Mutations in an antibody Fv directed at a bacterial heavy-metal-associated domain

The binder covered a surface of a bacterial heavy-metal-associated domain-containing protein made mostly of loops, bordered by strand residues and the start of a helix. All structures and effects described here were computed by structure prediction, and none was measured.

Target sequence: MKKSYKIEVDCANCANLVENAARKVSGVKTLTISFMTQKMKIEYEDDVHPEEVLKEIIRVAKRIEPDFNVL

Starting binder: VH: EVKLVESGGGLVQPGGSLRLACATSGFPFSDYAMSWVRQPPGKALEWLGFIRSKAQGETTEYSASVKGRFTISRDNSQSSLYLQMNTLRAEDSATYYCARGSERRPLRFAYWGQGTLVTVSA VL: DIVMTQSPSSLAVSAGEKVTMNCKSSQSLFDDDDDENYLAWYQQKPGQSPKLLIYWASIRKSGVPDRFTGSGSGTDFALTISSVQAEDLAVYYCKQALSGVTFGGGTKLEIK

A model of the two together, with the target as the first chain:
Amino acid sequence: MKKSYKIEVDCANCANLVENAARKVSGVKTLTISFMTQKMKIEYEDDVHPEEVLKEIIRVAKRIEPDFNVL
Amino acid sequence: EVKLVESGGGLVQPGGSLRLACATSGFPFSDYAMSWVRQPPGKALEWLGFIRSKAQGETTEYSASVKGRFTISRDNSQSSLYLQMNTLRAEDSATYYCARGSERRPLRFAYWGQGTLVTVSA
Amino acid sequence: DIVMTQSPSSLAVSAGEKVTMNCKSSQSLFDDDDDENYLAWYQQKPGQSPKLLIYWASIRKSGVPDRFTGSGSGTDFALTISSVQAEDLAVYYCKQALSGVTFGGGTKLEIK
């Protein structure tokens, strides 16, 4: 299942670091972050709860970049 | 913890020059765009300009009110932002703030310094 | 340049009252590519630096009480405080960031 999220991230390097870390979260098949468009696109694995996976993605992201936000 | 601390304010005569500094800590300074904003006593906030991140070439933009007189620069090795003010006028008297905004555009100034007071008086 | 006009310039209310203050821009702040309005609201309490309240016209910054609501689109925007508290004594500024940066003239809120 694919979903696109509007995000807030204030620096391009921050976006890259969050992207790399979020790709490793269990339940993520693919994940991209675009600093220029301020969007995060996620393809979830089958048989996962996207909302639970997203909460973990946000937790991991905020540990790297506290000002990261999903809008 | 993100911290911004301005310094270098003081009393200066019209036509004089002054250099302000903004010392930063708690974030990867070179990755962020930085702005200067001023506020004359009892008056509204006025954005002066910004300098882009290292990755964006550290290019600058200025408001019309200060273009040609003020220069924004940064020293990424010292995590410091600077404002060189030349040809100062009485209307430049204000508290000067530095603020961190988005590298992409300065929509959300989530972090501000305490300000430094500049008084231009004969 | 985009001109930002705030109204009223000042107002005084009793604690617990609802207030709405307005911000108008000389041109639309809506960006088709981002599908958002480049408008933010700041609070400045006496003797303090400005504090970000609202960005993207309606998104509260983390830690801002939910009594603060941003609304509007295009050229007409509002900040509403649903039940004013004593600590809300401040000047409120709107700011556009679509083309350069421009602050409004501010609205001073006083508590009777």
């Amino acid at each position: 299942m694919k979903k696109s999220y509007k995000i807030e991230v204030d620096c391009a390097n921050c976006a890259n670091l969050v992207e790399n870390a979020a790709r490793k979260v269990s339940g993520v098949k693919t994940l991209t972050i675009s600093f220029m468009t301020q969007k995060m696109k996620i393809e979830y694995e089958d048989d996962v709860h996207p909302e639970e996976v997203l909460k973990e993605i946000i937790r991991v992201a905020k540990r790297i970049e506290p000002d990261f936000n999903v809008l | 913890e993100v911290k911004l601390v301005e310094s270098g304010g003081g009393l200066v005569q019209p036509g004089g020059s002054l250099r302000l500094a903004c010392a930063t800590s708690g974030f990867p300074f070179s990755d962020y765009a930085m702005s200067w904003v001023r506020q004359p006593p009892g008056k509204a906030l006025e954005w002066l300009g910004f300098i882009r991140s290292k990755a964006q070439g550290e290019t600058t933009e200025y408001s019309a009110s200060v273009k040609g007189r003020f220069t924004i620069s940064r020293d990424n090795s010292q995590s410091s932002l600077y404002l060189q003010m030349n040809t100062l006028r009485a209307e430049d008297s204000a508290t000067y703030y530095c603020a961190r905004g988005s590298e992409r555009r300065p929509l959300r100034f989530a972090y501000w310094g305490q300000g430094t007071l500049v008084t231009v008086s004969a | 340049d985009i001109v930002m006009t705030q109204s009223p310039s000042s107002l005084a209310v009793s604690a617990g009252e609802k207030v709405t203050m307005n911000c108008k821009s000389s041109q639309s702040l809506f960006d088709d590519d981002d599908d958002e309005n480049y408008l933010a609201w700041y609070q400045q309490k006496p003797g303090q630096s400005p504090k970000l309240l609202i960005y993207w016209a309606s998104i509260r910054k983390s830690g801002v009480p939910d009594r603060f609501t941003g609304s509007g689109s295009g050229t007409d925007f509002a900040l509403t405080i649903s039940s004013v508290q004593a600590e809300d004594l401040a000047v409120y500024y709107c700011k556009q960031a679509l083309s350069g940066v421009t602050f409004g003239g501010g609205t001073k809120l006083e508590i009777k």

Residues were numbered sequentially along each chain, without an antibody numbering scheme. Each trial was compared with the template, the best design up to that point.

Trial 1. Heavy-chain p.Asp31Asn + p.Gly101Val altered CDR-H1 and CDR-H3. Asp31 had rested against target Cys11 and Asn13, hydrogen-bonding to the latter, while Gly101 had no stable contact. The pair was predicted to hinder binding and was dropped. The variant could not be placed reliably on the target, so neither the lost charge nor the added bulk could be singled out.

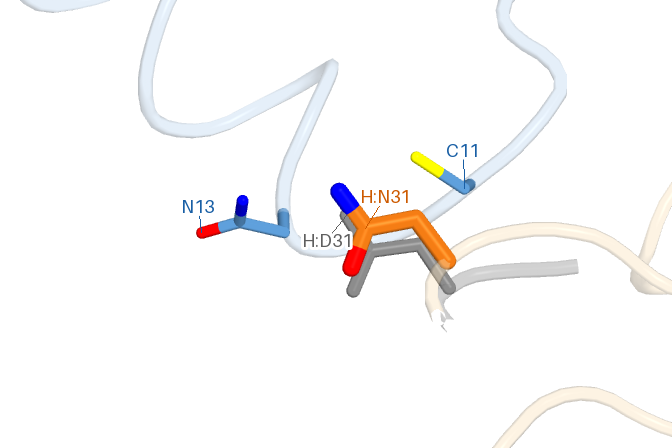
Heavy-chain p.Asp31Asn near target Cys11 and Asn13, with the old side chain gray, the new one orange and target residues blue. These views use one predicted model apiece and draw its polar contacts as dashes; the discussion ignores those that don't recur across predictions.

Trial 2. Heavy-chain p.Asp31Glu + p.Tyr32Gly changed Asp31 and its neighbor, whose ring lay against target Asp10, Cys11 and Cys14 and whose hydroxyl bonded to Glu65. The variant showed a large loss in predicted affinity and was discarded. No dependable complex emerged. Glycine could replace neither ring nor hydroxyl, and the longer acid may have fitted poorly.

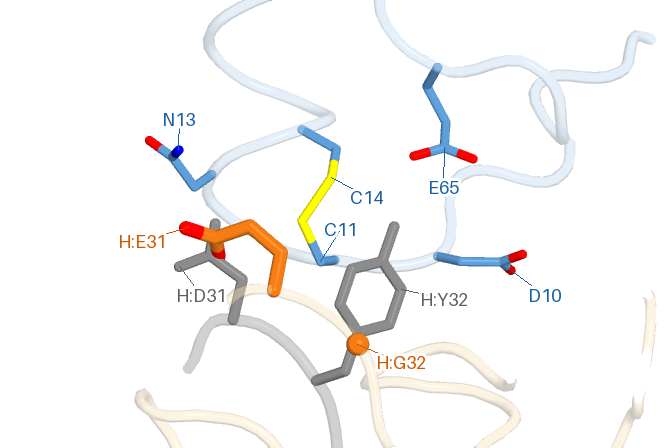
Heavy-chain p.Asp31Glu + p.Tyr32Gly with target Asp10, Cys11, Asn13, Cys14 and Glu65.

Trial 3. Light-chain p.Glu36Asp + p.Ile59Thr shortened a CDR-L1 acid salt-bridged to target Lys6 and replaced a CDR-L2 residue lying against target Leu71. The complex was expected to form more readily, and this variant became the template. Asp36 kept the salt bridge, while Thr59 only grazed target Asn69 and Leu71. Heavy-chain Ser102 gained a hydrogen bond to the target Asp10 backbone, and heavy-chain Arg108 settled against target Asp67, suggesting that the binder had seated slightly differently.

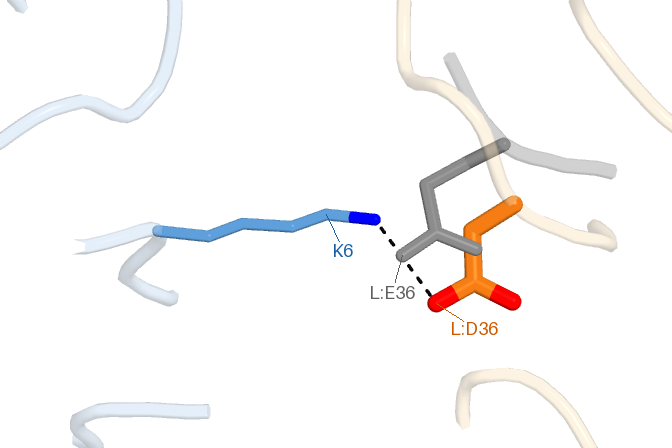
Light-chain p.Glu36Asp with target Lys6.

Trial 4. Heavy-chain p.Asp31Asn + p.Arg105His neutralized the acid beside target Cys11 and Asn13 and replaced a CDR-H3 arginine that had no steady partner. The computed verdict was a greatly impaired binder, and the template stood. The binding position was too uncertain to read contacts from, although the shared p.Asp31Asn recalled trial 1.

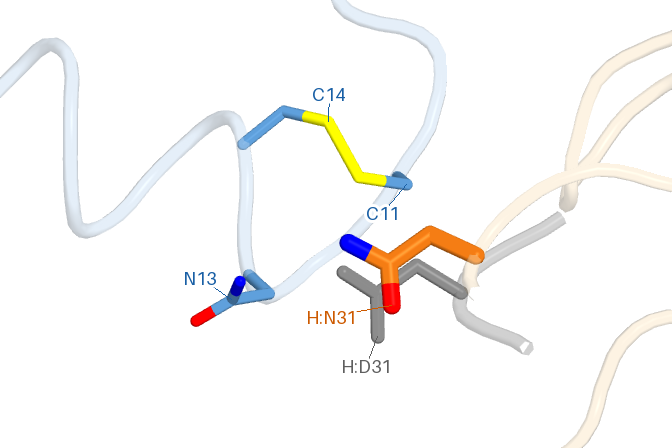
Heavy-chain p.Asp31Asn with target Cys11, Asn13 and Cys14.

Trial 5. Heavy-chain p.Asp31Asn + p.Met34Leu combined the same amide with a change at a CDR-H1 residue that made no lasting target contact. These mutations hindered modelled binding and were not kept. Asn31 reproduced the aspartate's contacts, and Leu34 made none. However, heavy-chain Arg100 lost a salt bridge to target Glu65, and heavy-chain Ser102 lost its bond to the target Asp10 backbone, so the cost may have been indirect.

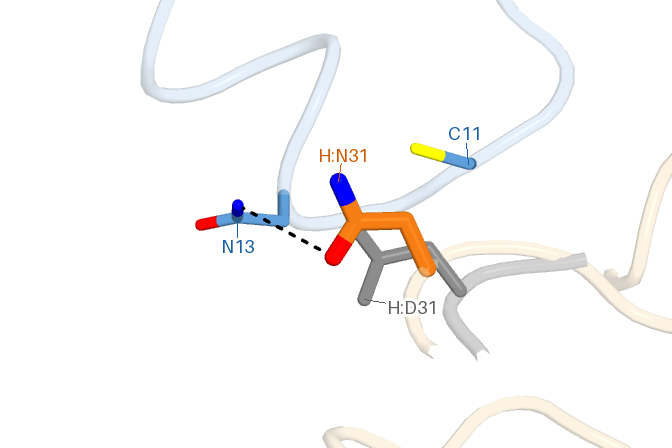
Heavy-chain p.Asp31Asn with target Cys11 and Asn13.

Trial 6. Heavy-chain p.Arg100Glu + p.Arg108Ser replaced CDR-H3 arginines. Arg100 had formed salt bridges with target Glu65 and Asp67, and Arg108 with Glu8 and Asp10, besides bonding to the Asp67 backbone. Predicted affinity fell sharply, and the variant was rejected. It found no well-defined position, probably because the positive charges facing an acidic patch were gone and Glu100 added repulsion.

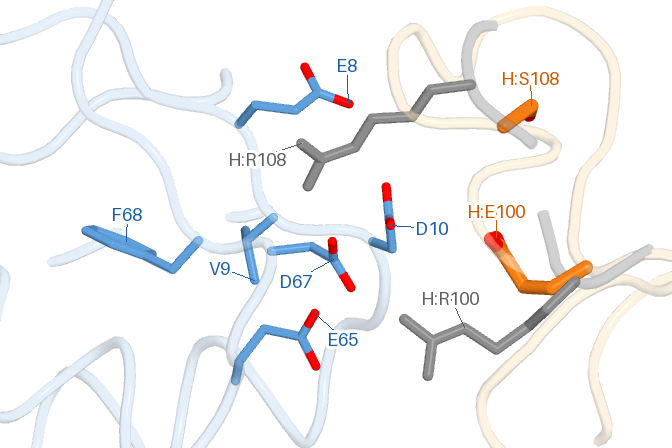
Heavy-chain p.Arg100Glu + p.Arg108Ser overlaid on the template's pose, with target Glu8, Asp10, Glu65 and Asp67.

Trial 7. Heavy-chain p.Arg104Leu + light-chain p.Trp56Arg changed a CDR-H3 arginine lying against target Phe35 and Gln38, and a CDR-L2 tryptophan that bonded to target Glu8 and touched Leu71. The complex was predicted to form far less readily, so the template remained. No trustworthy structure was obtained. Leucine lacked arginine's reach and arginine lacked the broad indole surface, and either could have mattered.

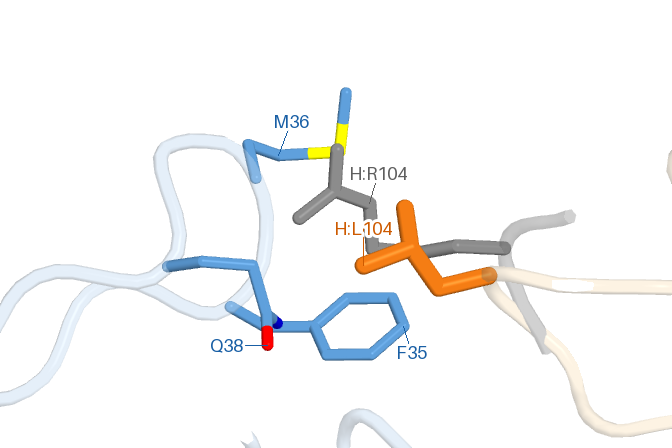
Heavy-chain p.Arg104Leu with target Phe35, Met36 and Gln38.

Trial 8. Heavy-chain p.Ala110Leu + light-chain p.Tyr55Asp enlarged a CDR-H3 residue that brushed target Asp67 and replaced a framework tyrosine that lay against target Glu8 and bonded to Asn69. The prediction was a severely impaired binder, which was set aside. Its placement was unresolved. An aspartate near Glu8 would plausibly have been repelled, and the leucine may have caused crowding.

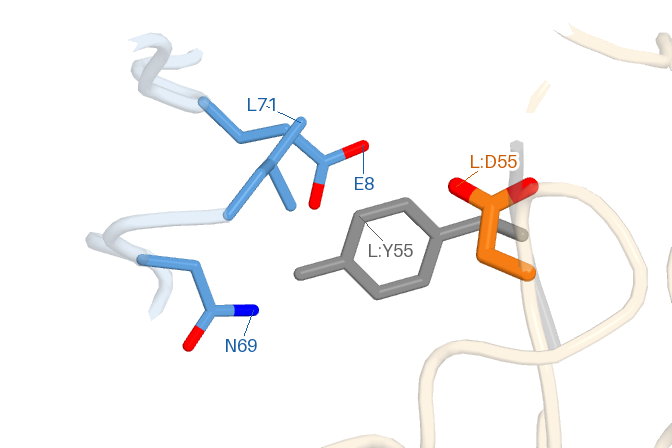
Light-chain p.Tyr55Asp with target Glu8, Asn69 and Leu71.

Trial 9. Heavy-chain p.Tyr32Met + p.Ser102Gln replaced the ring beside the target cysteines and the serine bonded to the target Asp10 backbone. The combination was computed to hinder binding and was dropped. Met32 still touched target Asp10 and Cys11 but missed Cys14 and Glu65. Gln102 touched Asp10 without bonding, and heavy-chain Glu103 lost its backbone-to-backbone bond with that residue. New polar contacts elsewhere apparently did not offset this looser hold on the target loop.

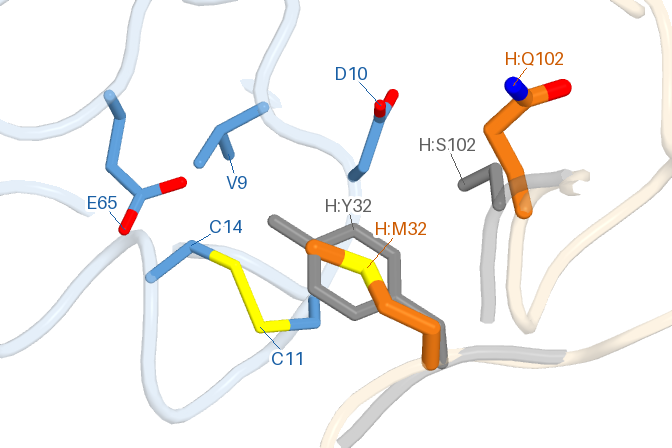
Heavy-chain p.Tyr32Met + p.Ser102Gln with target Asp10, Cys11, Cys14 and Glu65.

Trial 10. Heavy-chain p.Ser102Asn + light-chain p.Asp35Val changed the same serine at target Asp10 and a CDR-L1 acid that only skimmed target Lys6. A large loss in affinity was predicted, and neither mutation was retained. The model gave no clear binding position. As with glutamine, an amide may have been too bulky at heavy-chain position 102, though removing a charge near Lys6 could also have contributed.

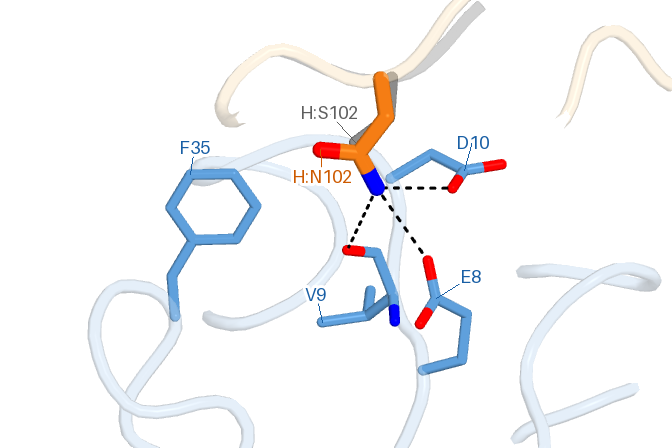
Heavy-chain p.Ser102Asn with target Glu8, Val9, Asp10 and Phe35.

Trial 11. Heavy-chain p.Arg105Asn + light-chain p.Phe30Tyr altered CDR-H3 and CDR-L1 residues that had no persistent target contacts. The complex was expected to form much less readily, and the template was unchanged. The variant could not be positioned with confidence, and the contacts offered no explanation.

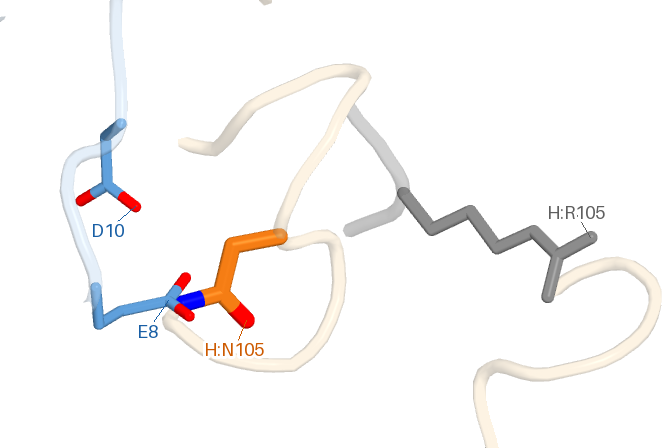
Heavy-chain p.Arg105Asn overlaid on the template's pose, with target Glu8 and Asp10.

Trial 12. Heavy-chain p.Asp31Gly + p.Arg104Ala trimmed the side chains facing target Cys11 and Asn13, and target Phe35 and Gln38, respectively. The modelled result was an impaired binder, which was not carried forward. Gly31 merely grazed Asp10 and Cys11, without the bond to Asn13, and Ala104 reached only Phe35. Heavy-chain Ser102 also lost its hydrogen bond, consistent with a loosened interface.

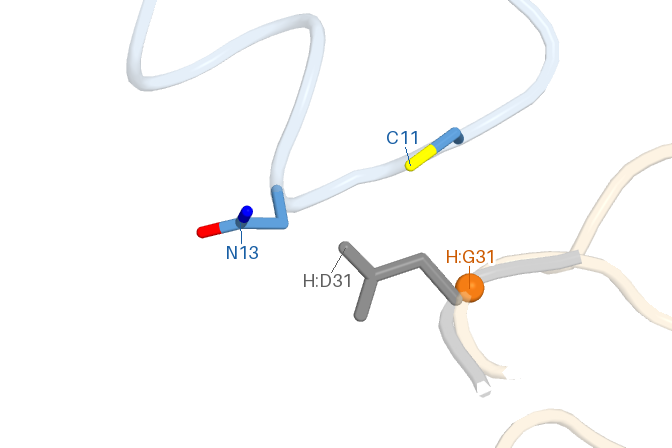
Heavy-chain p.Asp31Gly with target Cys11 and Asn13.

Trial 13. Heavy-chain p.Tyr32Arg + p.Gly101Asn replaced the tyrosine spanning target Asp10, Cys11, Cys14 and Glu65, and a glycine now just in reach of Asp10. The pair hindered predicted binding and was discarded. Arg32 touched Cys11 and formed a salt bridge with Glu65, but heavy-chain Arg100 lost its own bridge to that acid, and Asn101 made no stable contact. The new charge seemed to trade one ion pair for another while giving up the ring's coverage.

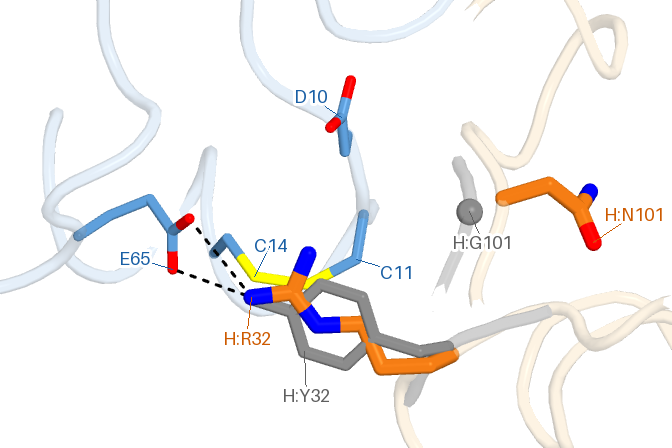
Heavy-chain p.Tyr32Arg + p.Gly101Asn with target Asp10, Cys11, Cys14 and Glu65.

Trial 14. Heavy-chain p.Arg100His + p.Gly101Arg shifted an arginine one place along CDR-H3, from the position bridging target Glu65 and Asp67 to the one skimming Asp10. Computed affinity dropped steeply, and the template was kept. No reliable complex was modelled. Histidine, shorter and mostly neutral, probably could not sustain the salt bridges, and an adjacent arginine was apparently no substitute.

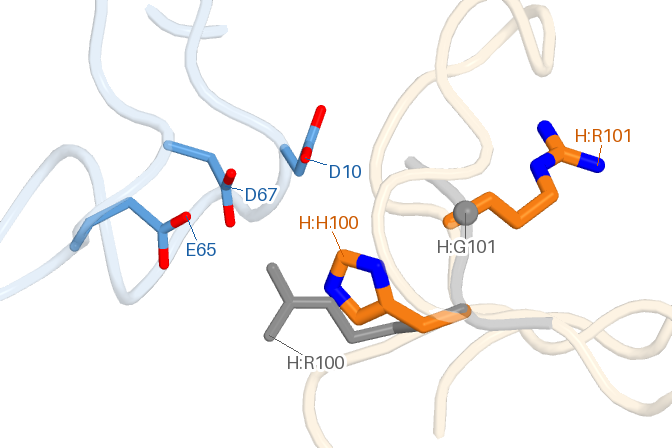
Heavy-chain p.Arg100His + p.Gly101Arg overlaid on the template's pose, with target Asp10, Glu65 and Asp67.

Trial 15. Heavy-chain p.Asp31Ser + p.Arg108Tyr replaced the partner of target Asn13 and the arginine linking target Glu8, Asp10 and Asp67. The complex was predicted to form far less readily, and the variant was rejected. Its orientation remained uncertain. Tyrosine, like serine in trial 6, left the target acids without Arg108's charge, although the loss of Asp31 confounded this reading.

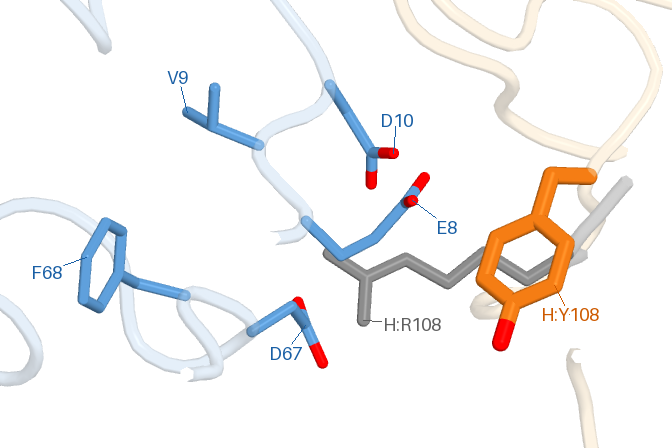
Heavy-chain p.Asp31Ser was accompanied by the mutation shown, p.Arg108Tyr, overlaid on the template's pose with target Glu8, Asp10 and Asp67.

Trial 16. Heavy-chain p.Gly101Val + p.Arg105His changed the glycine at the edge of target Asp10 and the arginine with no steady partner. The computed verdict was a greatly improved binder, which became the template. His105 hydrogen-bonded to target Glu8, while Val101 made no lasting contact. Heavy-chain Arg100 gained a salt bridge to target Asp10, and heavy-chain Arg104 a bond to the target Met36 backbone, suggesting a better-seated CDR-H3. Each mutation had fared poorly alongside p.Asp31Asn, so either that partner had been responsible or they worked only together.

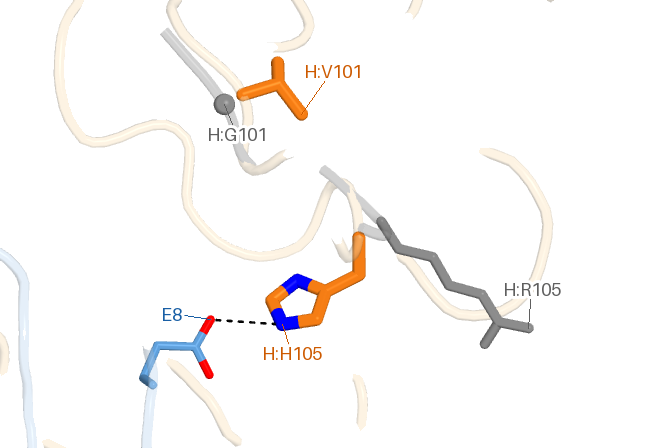
Heavy-chain p.Gly101Val + p.Arg105His with target Glu8.

Trial 17. Heavy-chain p.Asp31Asn + light-chain p.Ser99Asp changed the aspartate that touched target Cys11 and bonded to Asn13, and a CDR-L3 serine without steady contacts. The pair was predicted to hinder binding strongly and was dropped. Asn31 kept Cys11 but lost the hydrogen bond, and Asp99 found no partner. Light-chain Trp56 also left target Leu71. The repeated losses pointed to a preference for aspartate at heavy-chain position 31, though the added acid may also have suited this acidic surface poorly.

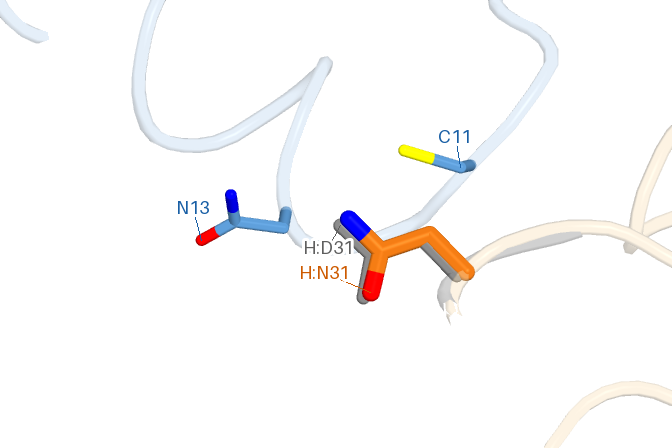
Heavy-chain p.Asp31Asn with target Cys11 and Asn13.

Trial 18. Heavy-chain p.Pro106Leu + light-chain p.Lys61Tyr replaced a CDR-H3 proline with no stable target contact and a CDR-L2 lysine that only brushed target Asp67. The variant showed a gain in predicted affinity and became the template. Tyr61 lay against Asp67 and hydrogen-bonded to it, plausibly offering more than the flexible lysine had. Leu106 made no steady contact, but an effect on loop shape could not be excluded.

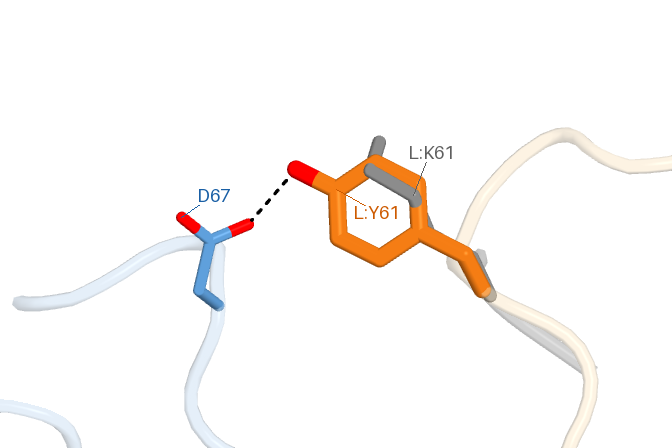
Light-chain p.Lys61Tyr with target Asp67.

The best design was that of trial 18, carrying heavy-chain p.Gly101Val + p.Arg105His + p.Pro106Leu and light-chain p.Glu36Asp + p.Ile59Thr + p.Lys61Tyr. Its interface was modelled with confidence, and it was predicted to bind far better than the starting binder.

Final binder: VH: EVKLVESGGGLVQPGGSLRLACATSGFPFSDYAMSWVRQPPGKALEWLGFIRSKAQGETTEYSASVKGRFTISRDNSQSSLYLQMNTLRAEDSATYYCARVSERHLLRFAYWGQGTLVTVSA VL: DIVMTQSPSSLAVSAGEKVTMNCKSSQSLFDDDDDDNYLAWYQQKPGQSPKLLIYWASTRYSGVPDRFTGSGSGTDFALTISSVQAEDLAVYYCKQALSGVTFGGGTKLEIK

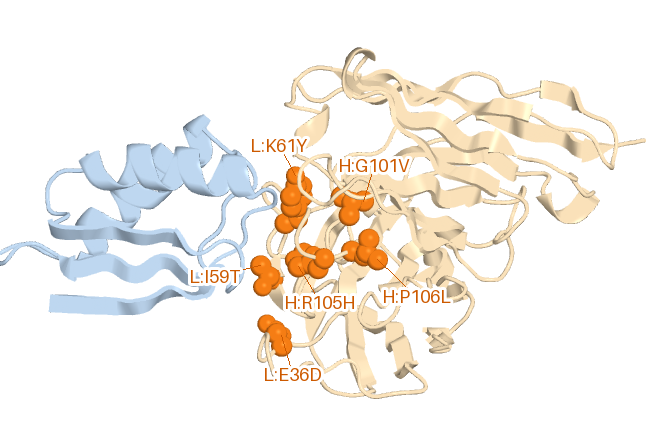
The whole final complex, with the target pale blue, the binder pale orange and side chains differing from the start as orange spheres.

Because mutations were always paired, preferences at individual positions remained inferences. The predictions favored arginines at heavy-chain 100 and 108, facing the acidic patch formed by target Glu8, Asp10, Glu65 and Asp67. Around them, they favored hydrogen-bonding rings: heavy-chain His105 and light-chain Tyr55 and Trp56 at target Glu8, and heavy-chain Tyr111 and light-chain Tyr61 at target Asp67. At the target's cysteines, they favored heavy-chain Asp31 and Tyr32, with the small Ser102 and the Glu103 backbone holding the target Asp10 main chain. The long heavy-chain Arg104 suited target Phe35, Met36 and Gln38, and a short acid at light-chain 36 suited target Lys6. The predictions disfavored replacing heavy-chain Asp31, even conservatively, removing the contacting arginines or aromatic rings, enlarging heavy-chain Ser102, and placing new acids opposite the acidic patch.